Target, OLC1v1007935C1 from Oldenlandia corymbosa var. corymbosa (possibly one domain of the protein): MTCFTPNSVTITLILIIRLWCGFVNSTPNTTIDKEVCSGGTYLAGDPYTNSVAYVLDEVMINTPYSPGYQYGVFSPFLNSPALGFGGCAQFLSPLECSSCMVAAFNEVLKRCCGYVSGAVILTDCSIGYKDIEPDL

Starting design, an 84-residue minibinder: FDYKRKIFEEKGKDGIIERLVLPVPSDEARKKYEKEFEEVEEKFEKFFEERGEEFFKNFVDDEDPAFKELKKLYEEFLKIALKV

Predicted complex (target, then binder):
């Protein structure tokens, strides 16, 4: 059983309690329901790499604290812009939502690496990114 | 010389519309085109009220009408922000 928080005396005590007691309602369902990678591909040196990283980080971090457990963000870069989004099931606590979003984040990066758009839908949460090049 | 930040100098609370974070335009653009930004931001709020759930369900579909509408709002926002 793996513990979540690093480098603190209080973290160590929490770890011991969790290992001893077990948790009935603290684990989100991160079973993969759907994965989609779409559009063209981009190379690791492409500025779009920064846009994807930005929006996925923002979504992962902020979804647990967003009204309705839904969060979207446009990257701030004019060059190669991306749109990120995500959500959690309403019955999750913020901690469970955060744990689920970390799993979704890791999965979308693993599965859709190099695609301009990608989304992962887990049972209890989802994350995705999409290119949004404007027609100006 | 970082022209990538000309209209997105800060990520801040001012760029947040419920459930969607917009890029933050420059102070010059925000001051000069305050009413235009307010109108577009109201459209974003209405979009999420009416179509947000549809958009999140159908995200993977590039031809989804909700995505196309969101992209047009983003373009409208950028056209205002780039006037300066």

The site spans a target sheet, including strand Q70–F74 and nearby L83 and F85, and the tail from I132 to L136. Nothing here has been assayed: all structures and effects on binding are model predictions. Each candidate changes the best design so far, called the incumbent, and is compared with it.

Q: Is the binder improved by P23N?

A: It appears not; predicted binding is about the same. On the binder's second strand, P23 rests against target F74, whereas the polar asparagine finds no steady partner. The pose shifts, and binder F48 picks up target Y71 and G72, perhaps offsetting the loss. The starting design stays.

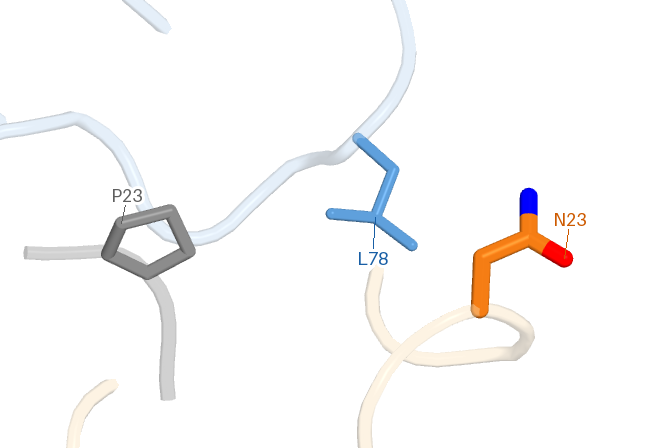
P23N near target L78, with the old binder overlaid on the new pose, the old side chain gray, the new one orange and the target blue. In every panel, a dashed line is a polar contact in that particular model; the text goes by what most predictions agree on, which may be fewer bonds.

Q: Does I17E reduce binding to the target?

A: No, it is predicted to increase it. Binder I17, on the second strand, has no steady contact, and glutamate only grazes target P67. A charged group may suit this peripheral spot better than a hydrophobic one, but the local contacts do not explain the gain. I17E is carried forward.

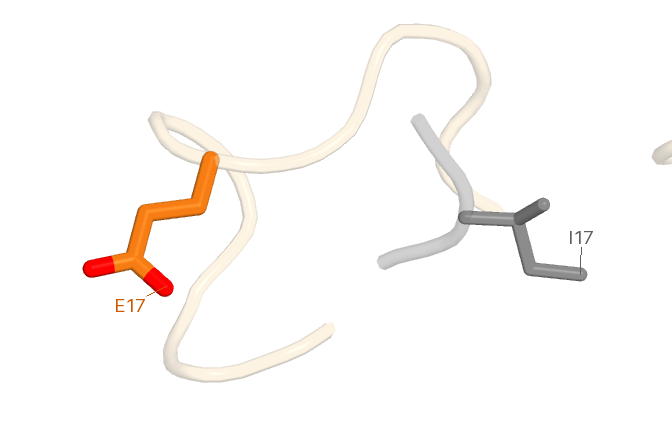
I17E, with the old binder overlaid on the new pose and no target residue near enough to draw.

Q: Is the L70A variant an improvement or a regression?

A: A predicted regression. From the binder's fourth helix, L70 presses on target F74; alanine falls short and just brushes target L83. The pose shifts, and binder R19 loses its backbone hydrogen bond to target G72. The loss may owe more to this rearrangement than to the missing leucine contact.

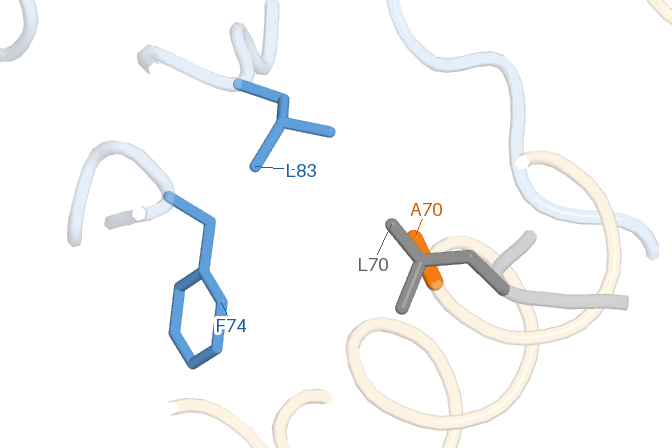
L70A with target F74 and L83.

Q: Do K57R and E75V together make the binder stick better?

A: No, modelled binding is far worse. Binder K57, in the third helix, hydrogen-bonds to target C88 and S126, while arginine merely skims the surface. Binder E75, in the fourth helix, lies along target P134–L136 and hydrogen-bonds to the D135 backbone. Valine's side chain cannot accept that bond and keeps only P134. Either change could be responsible.

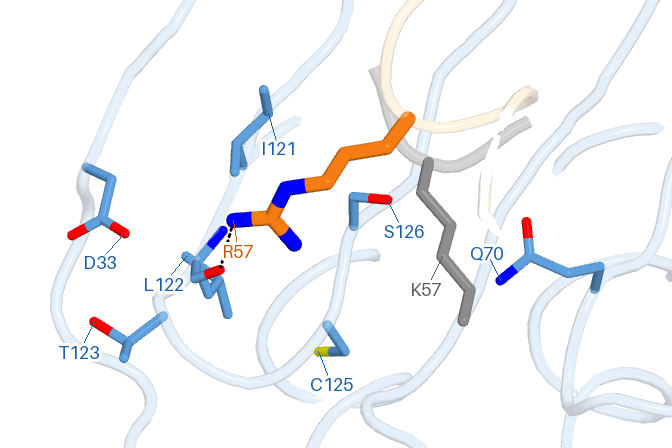
K57R with target Q70, I121, L122, T123, C125 and S126.

Q: Is the binder improved by I16V?

A: It appears not; predicted binding holds level. Neither side chain at this second-strand position steadily touches the target. Both are β-branched and suit a strand, so dropping a methyl group plausibly costs little.

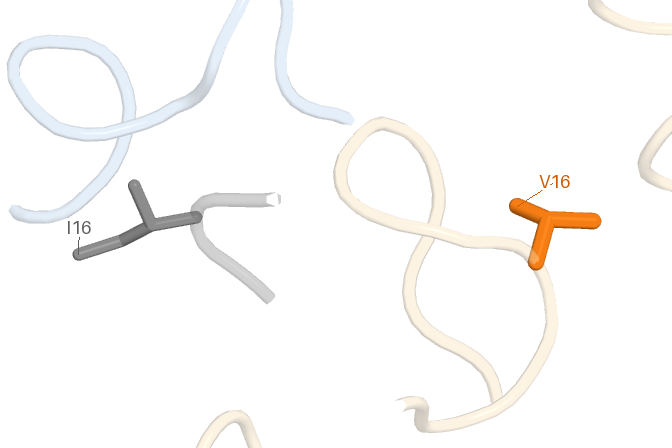
I16V, with the old binder overlaid on the new pose and no target residue near enough to draw.

Q: Does F55V reduce binding to the target?

A: Yes, a reduction is predicted. Binder F55, in the third helix, sits against target L83. Valine meets target F85 instead, and neighbouring binder F56 loses target G72. The smaller side chain probably fills this hydrophobic region less well.

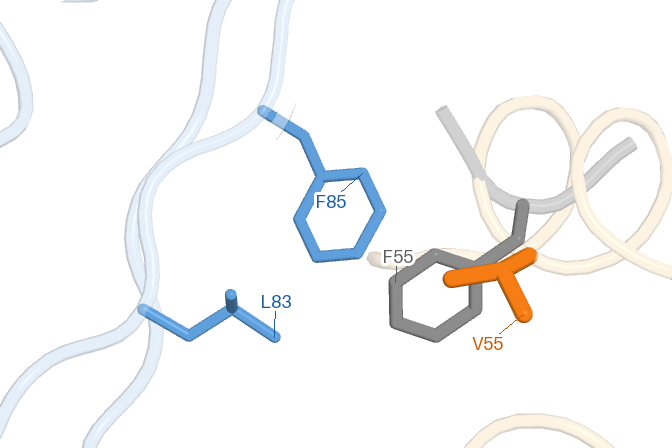
F55V with target L83 and F85.

Q: Is the L20Y variant an improvement or a regression?

A: A regression, by prediction. Binder L20, on the second strand, covers target G72 and F74. Tyrosine hardly reaches G72 and loses F74. Glycine leaves room for a partner's side chain, but the rigid, hydroxyl-tipped ring seems to use that room less well than leucine.

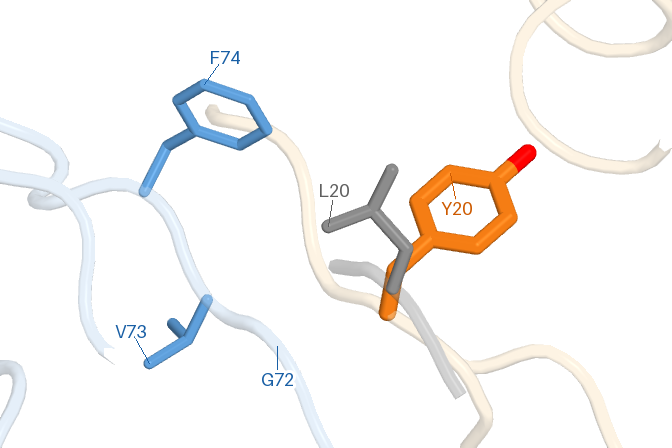
L20Y with target G72, V73 and F74.

Q: Do F59Y and L78I together make the binder stick better?

A: No, predicted binding is far worse. Binder F59, in a loop, lies against target V36 and S117–A119; tyrosine adds hydrogen bonds to the V36 and A119 backbones. In the fourth helix, binder L78 contacts target P134 and L136, while isoleucine meets the target's own L78. The pose shifts and binder R19 unpairs from target G72. The new bonds evidently do not compensate, though neither change can be blamed alone.

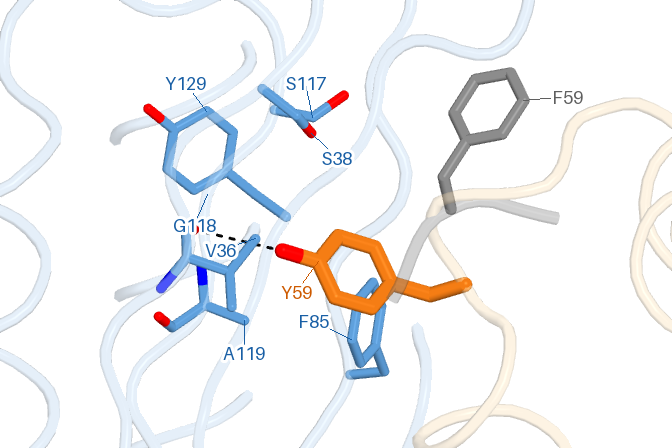
F59Y with target V36, F85 and S117–A119, the old binder overlaid on the new pose.

Q: Is the binder improved by E18Y?

A: It appears so; predicted binding rises. Binder E18 has no steady contact, but tyrosine lies against target Q70, and adjacent binder R19 gains a backbone hydrogen bond to that residue. Tyrosine suits strands and offers a broad face, so it may help extend the pairing between the proteins. E18Y joins I17E in the incumbent.

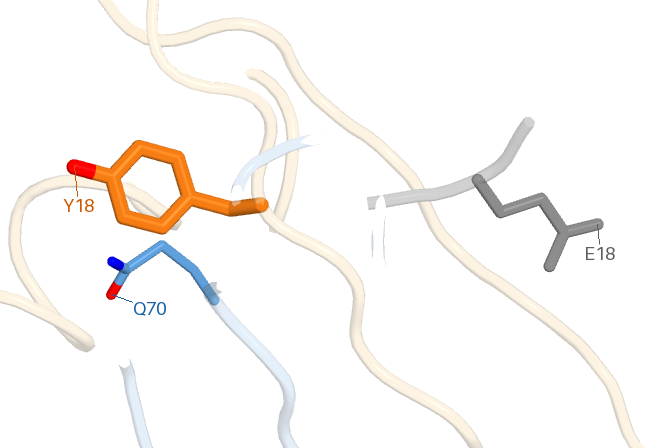
E18Y with target Q70.

Q: Do L20P and F67W together reduce binding to the target?

A: Yes, modelled binding falls. Proline gives up leucine's hold on target G72 and F74, and the pose shifts. In the binder's fourth helix, W67 touches target K130 and I132 just as phenylalanine does. Proline lacks a backbone NH and tends to distort strands, making it the likelier cause, but the changes are not separated.

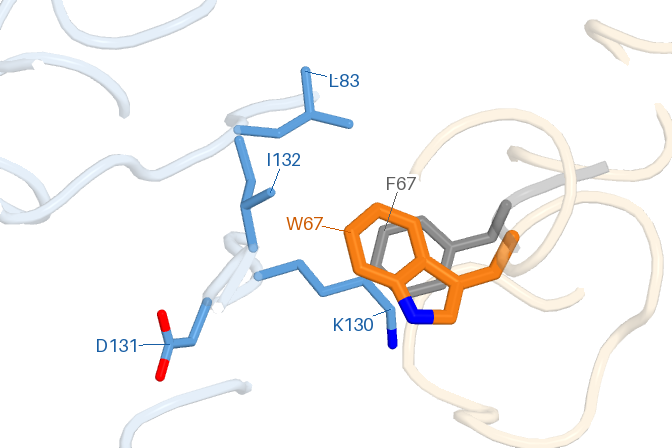
F67W with target L83, K130, D131 and I132.

Q: Is the R19M variant an improvement or a regression?

A: A predicted regression. Methionine keeps arginine's contacts with target P67 and Y71 and the backbone bonds to Q70 and G72, and it adds S66. Farther away, binder K71 loses a salt bridge to target D135. The local contacts do not account for the decline.

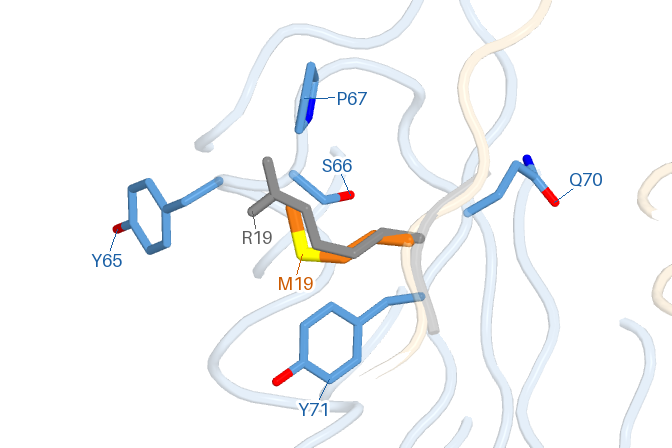
R19M with target Y65, S66, P67, Q70 and Y71.

Q: Does L70A make the binder stick better now that Y18 is present?

A: No, predicted binding stays roughly where it was. Alanine again loses target F74, but this time the pose holds, and binder F67 gains target L83. The leucine's importance seems to depend on the rest of the interface. The incumbent keeps L70.

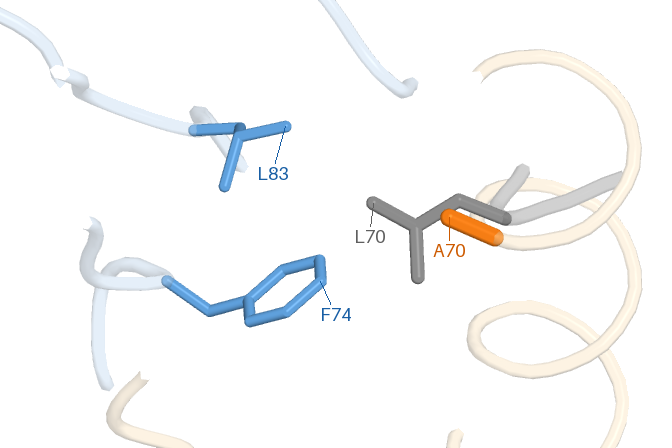
L70A with target F74 and L83.

Q: Is the binder improved by L20F with F59V?

A: It appears not; computed binding barely changes. Binder F20 loses target F74 and only grazes G72, though binder F48 now reaches F74. V59 gives up target A119, I121 and S126 but keeps F85 and a backbone bond to K130. Compensation is possible, and neither change is shown to be harmless alone.

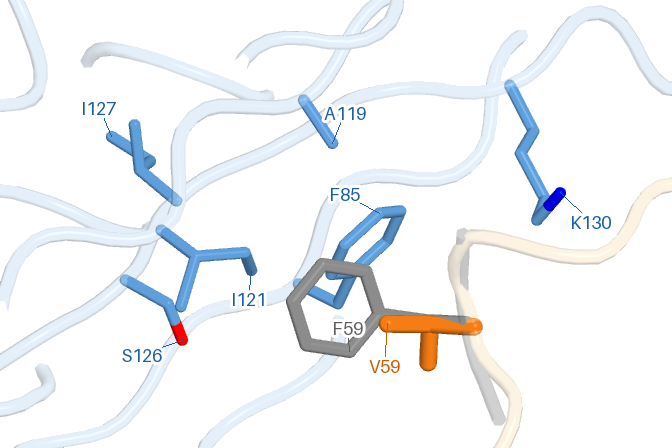
F59V with target F85, A119, I121, S126, I127 and K130.

Q: Do Y74L and L82V together reduce binding to the target?

A: Yes, they are predicted to. Both lie in the binder's fourth helix. Leucine at 74 keeps tyrosine's partners, target F74, P81 and I132, while valine at 82 nearly loses target L78. Both side chains shrink, so thinner hydrophobic packing is a plausible cause, with neither singled out.

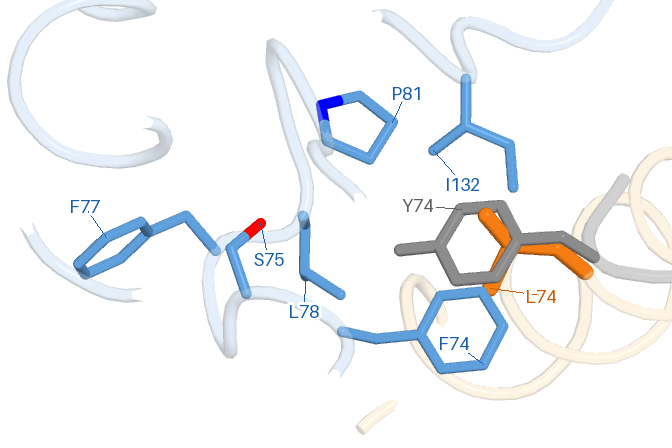
Y74L with target F74, L78, P81 and I132.

Q: Is the L20A variant an improvement or a regression?

A: A regression in the model. Alanine scarcely touches target G72 and cannot reach F74. With the tyrosine result, this suggests that leucine's particular shape suits binder position 20, although phenylalanine is tolerated alongside F59V.

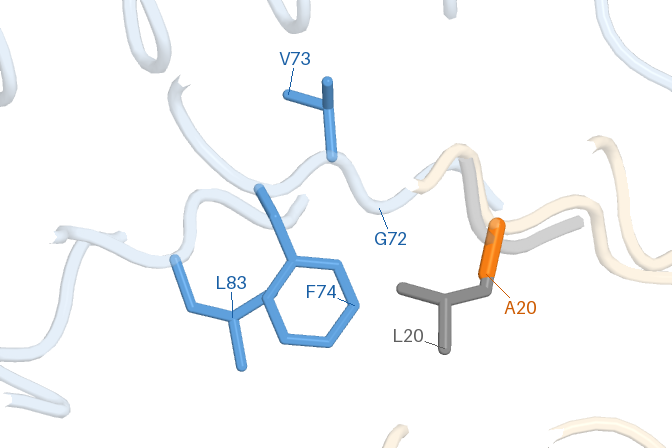
L20A with target G72, V73, F74 and L83.

Q: Do R19M and F77H together make the binder stick better?

A: Yes, predicted binding improves. Binder M19 again adds target S66 while keeping arginine's contacts. Position 77, in the binder's fourth helix, has no steady target contact as phenylalanine or histidine. Since R19M alone fares worse on the same incumbent, the gain appears to need F77H, by itself or through the pairing; the contacts do not show why. Both changes are kept.

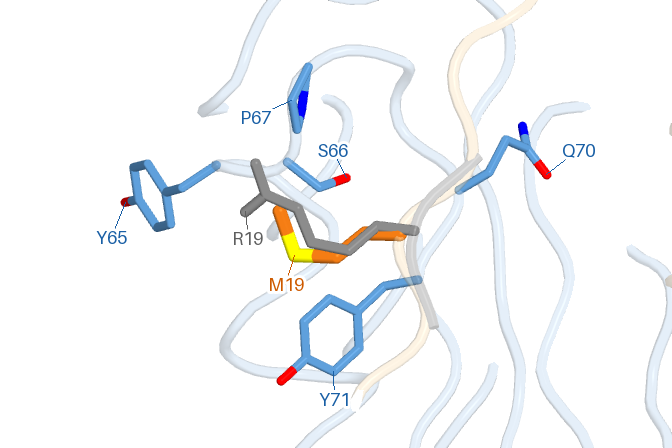
R19M with target Y65, S66, P67, Q70 and Y71.

The best design carries I17E, E18Y, R19M and F77H. It is predicted to bind far better than the start, with a confidently modelled interface.

Final design: FDYKRKIFEEKGKDGIEYMLVLPVPSDEARKKYEKEFEEVEEKFEKFFEERGEEFFKNFVDDEDPAFKELKKLYEEHLKIALKV

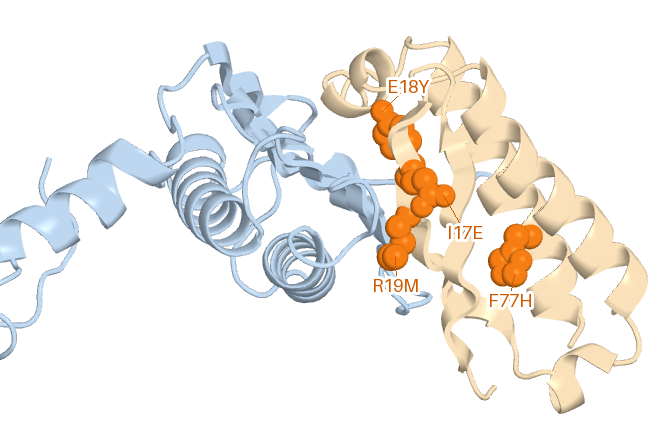
The final complex, target pale blue and binder pale orange, with side chains that differ from the start as orange spheres.

For this target, the predictions favor a binder strand that pairs its backbone with target Q70, G72 and F74 through positions 19 and 21. Along that strand they favor glutamate at 17, tyrosine at 18 against target Q70, and leucine at 20 over target G72 and F74. Methionine at 19 is favored only alongside histidine at 77.

Beside the strand, the favored design keeps aromatic residues at binder 55, 56 and 59, facing the hydrophobic region around target L83 and F85, and binder D62 forms a salt bridge with target K130. The fourth helix covers the target's tail: binder F67 and Y74 meet I132, binder L78 meets P134, and binder E75 hydrogen-bonds to the D135 backbone.

The predictions argue against alanine or tyrosine at binder 20 and valine at 55. They also disfavor the pairs K57R with E75V, F59Y with L78I, L20P with F67W, and Y74L with L82V. Binder positions 16 and 23 tolerate the changes tried, while trimming 70 is tolerated in one background and costly in another.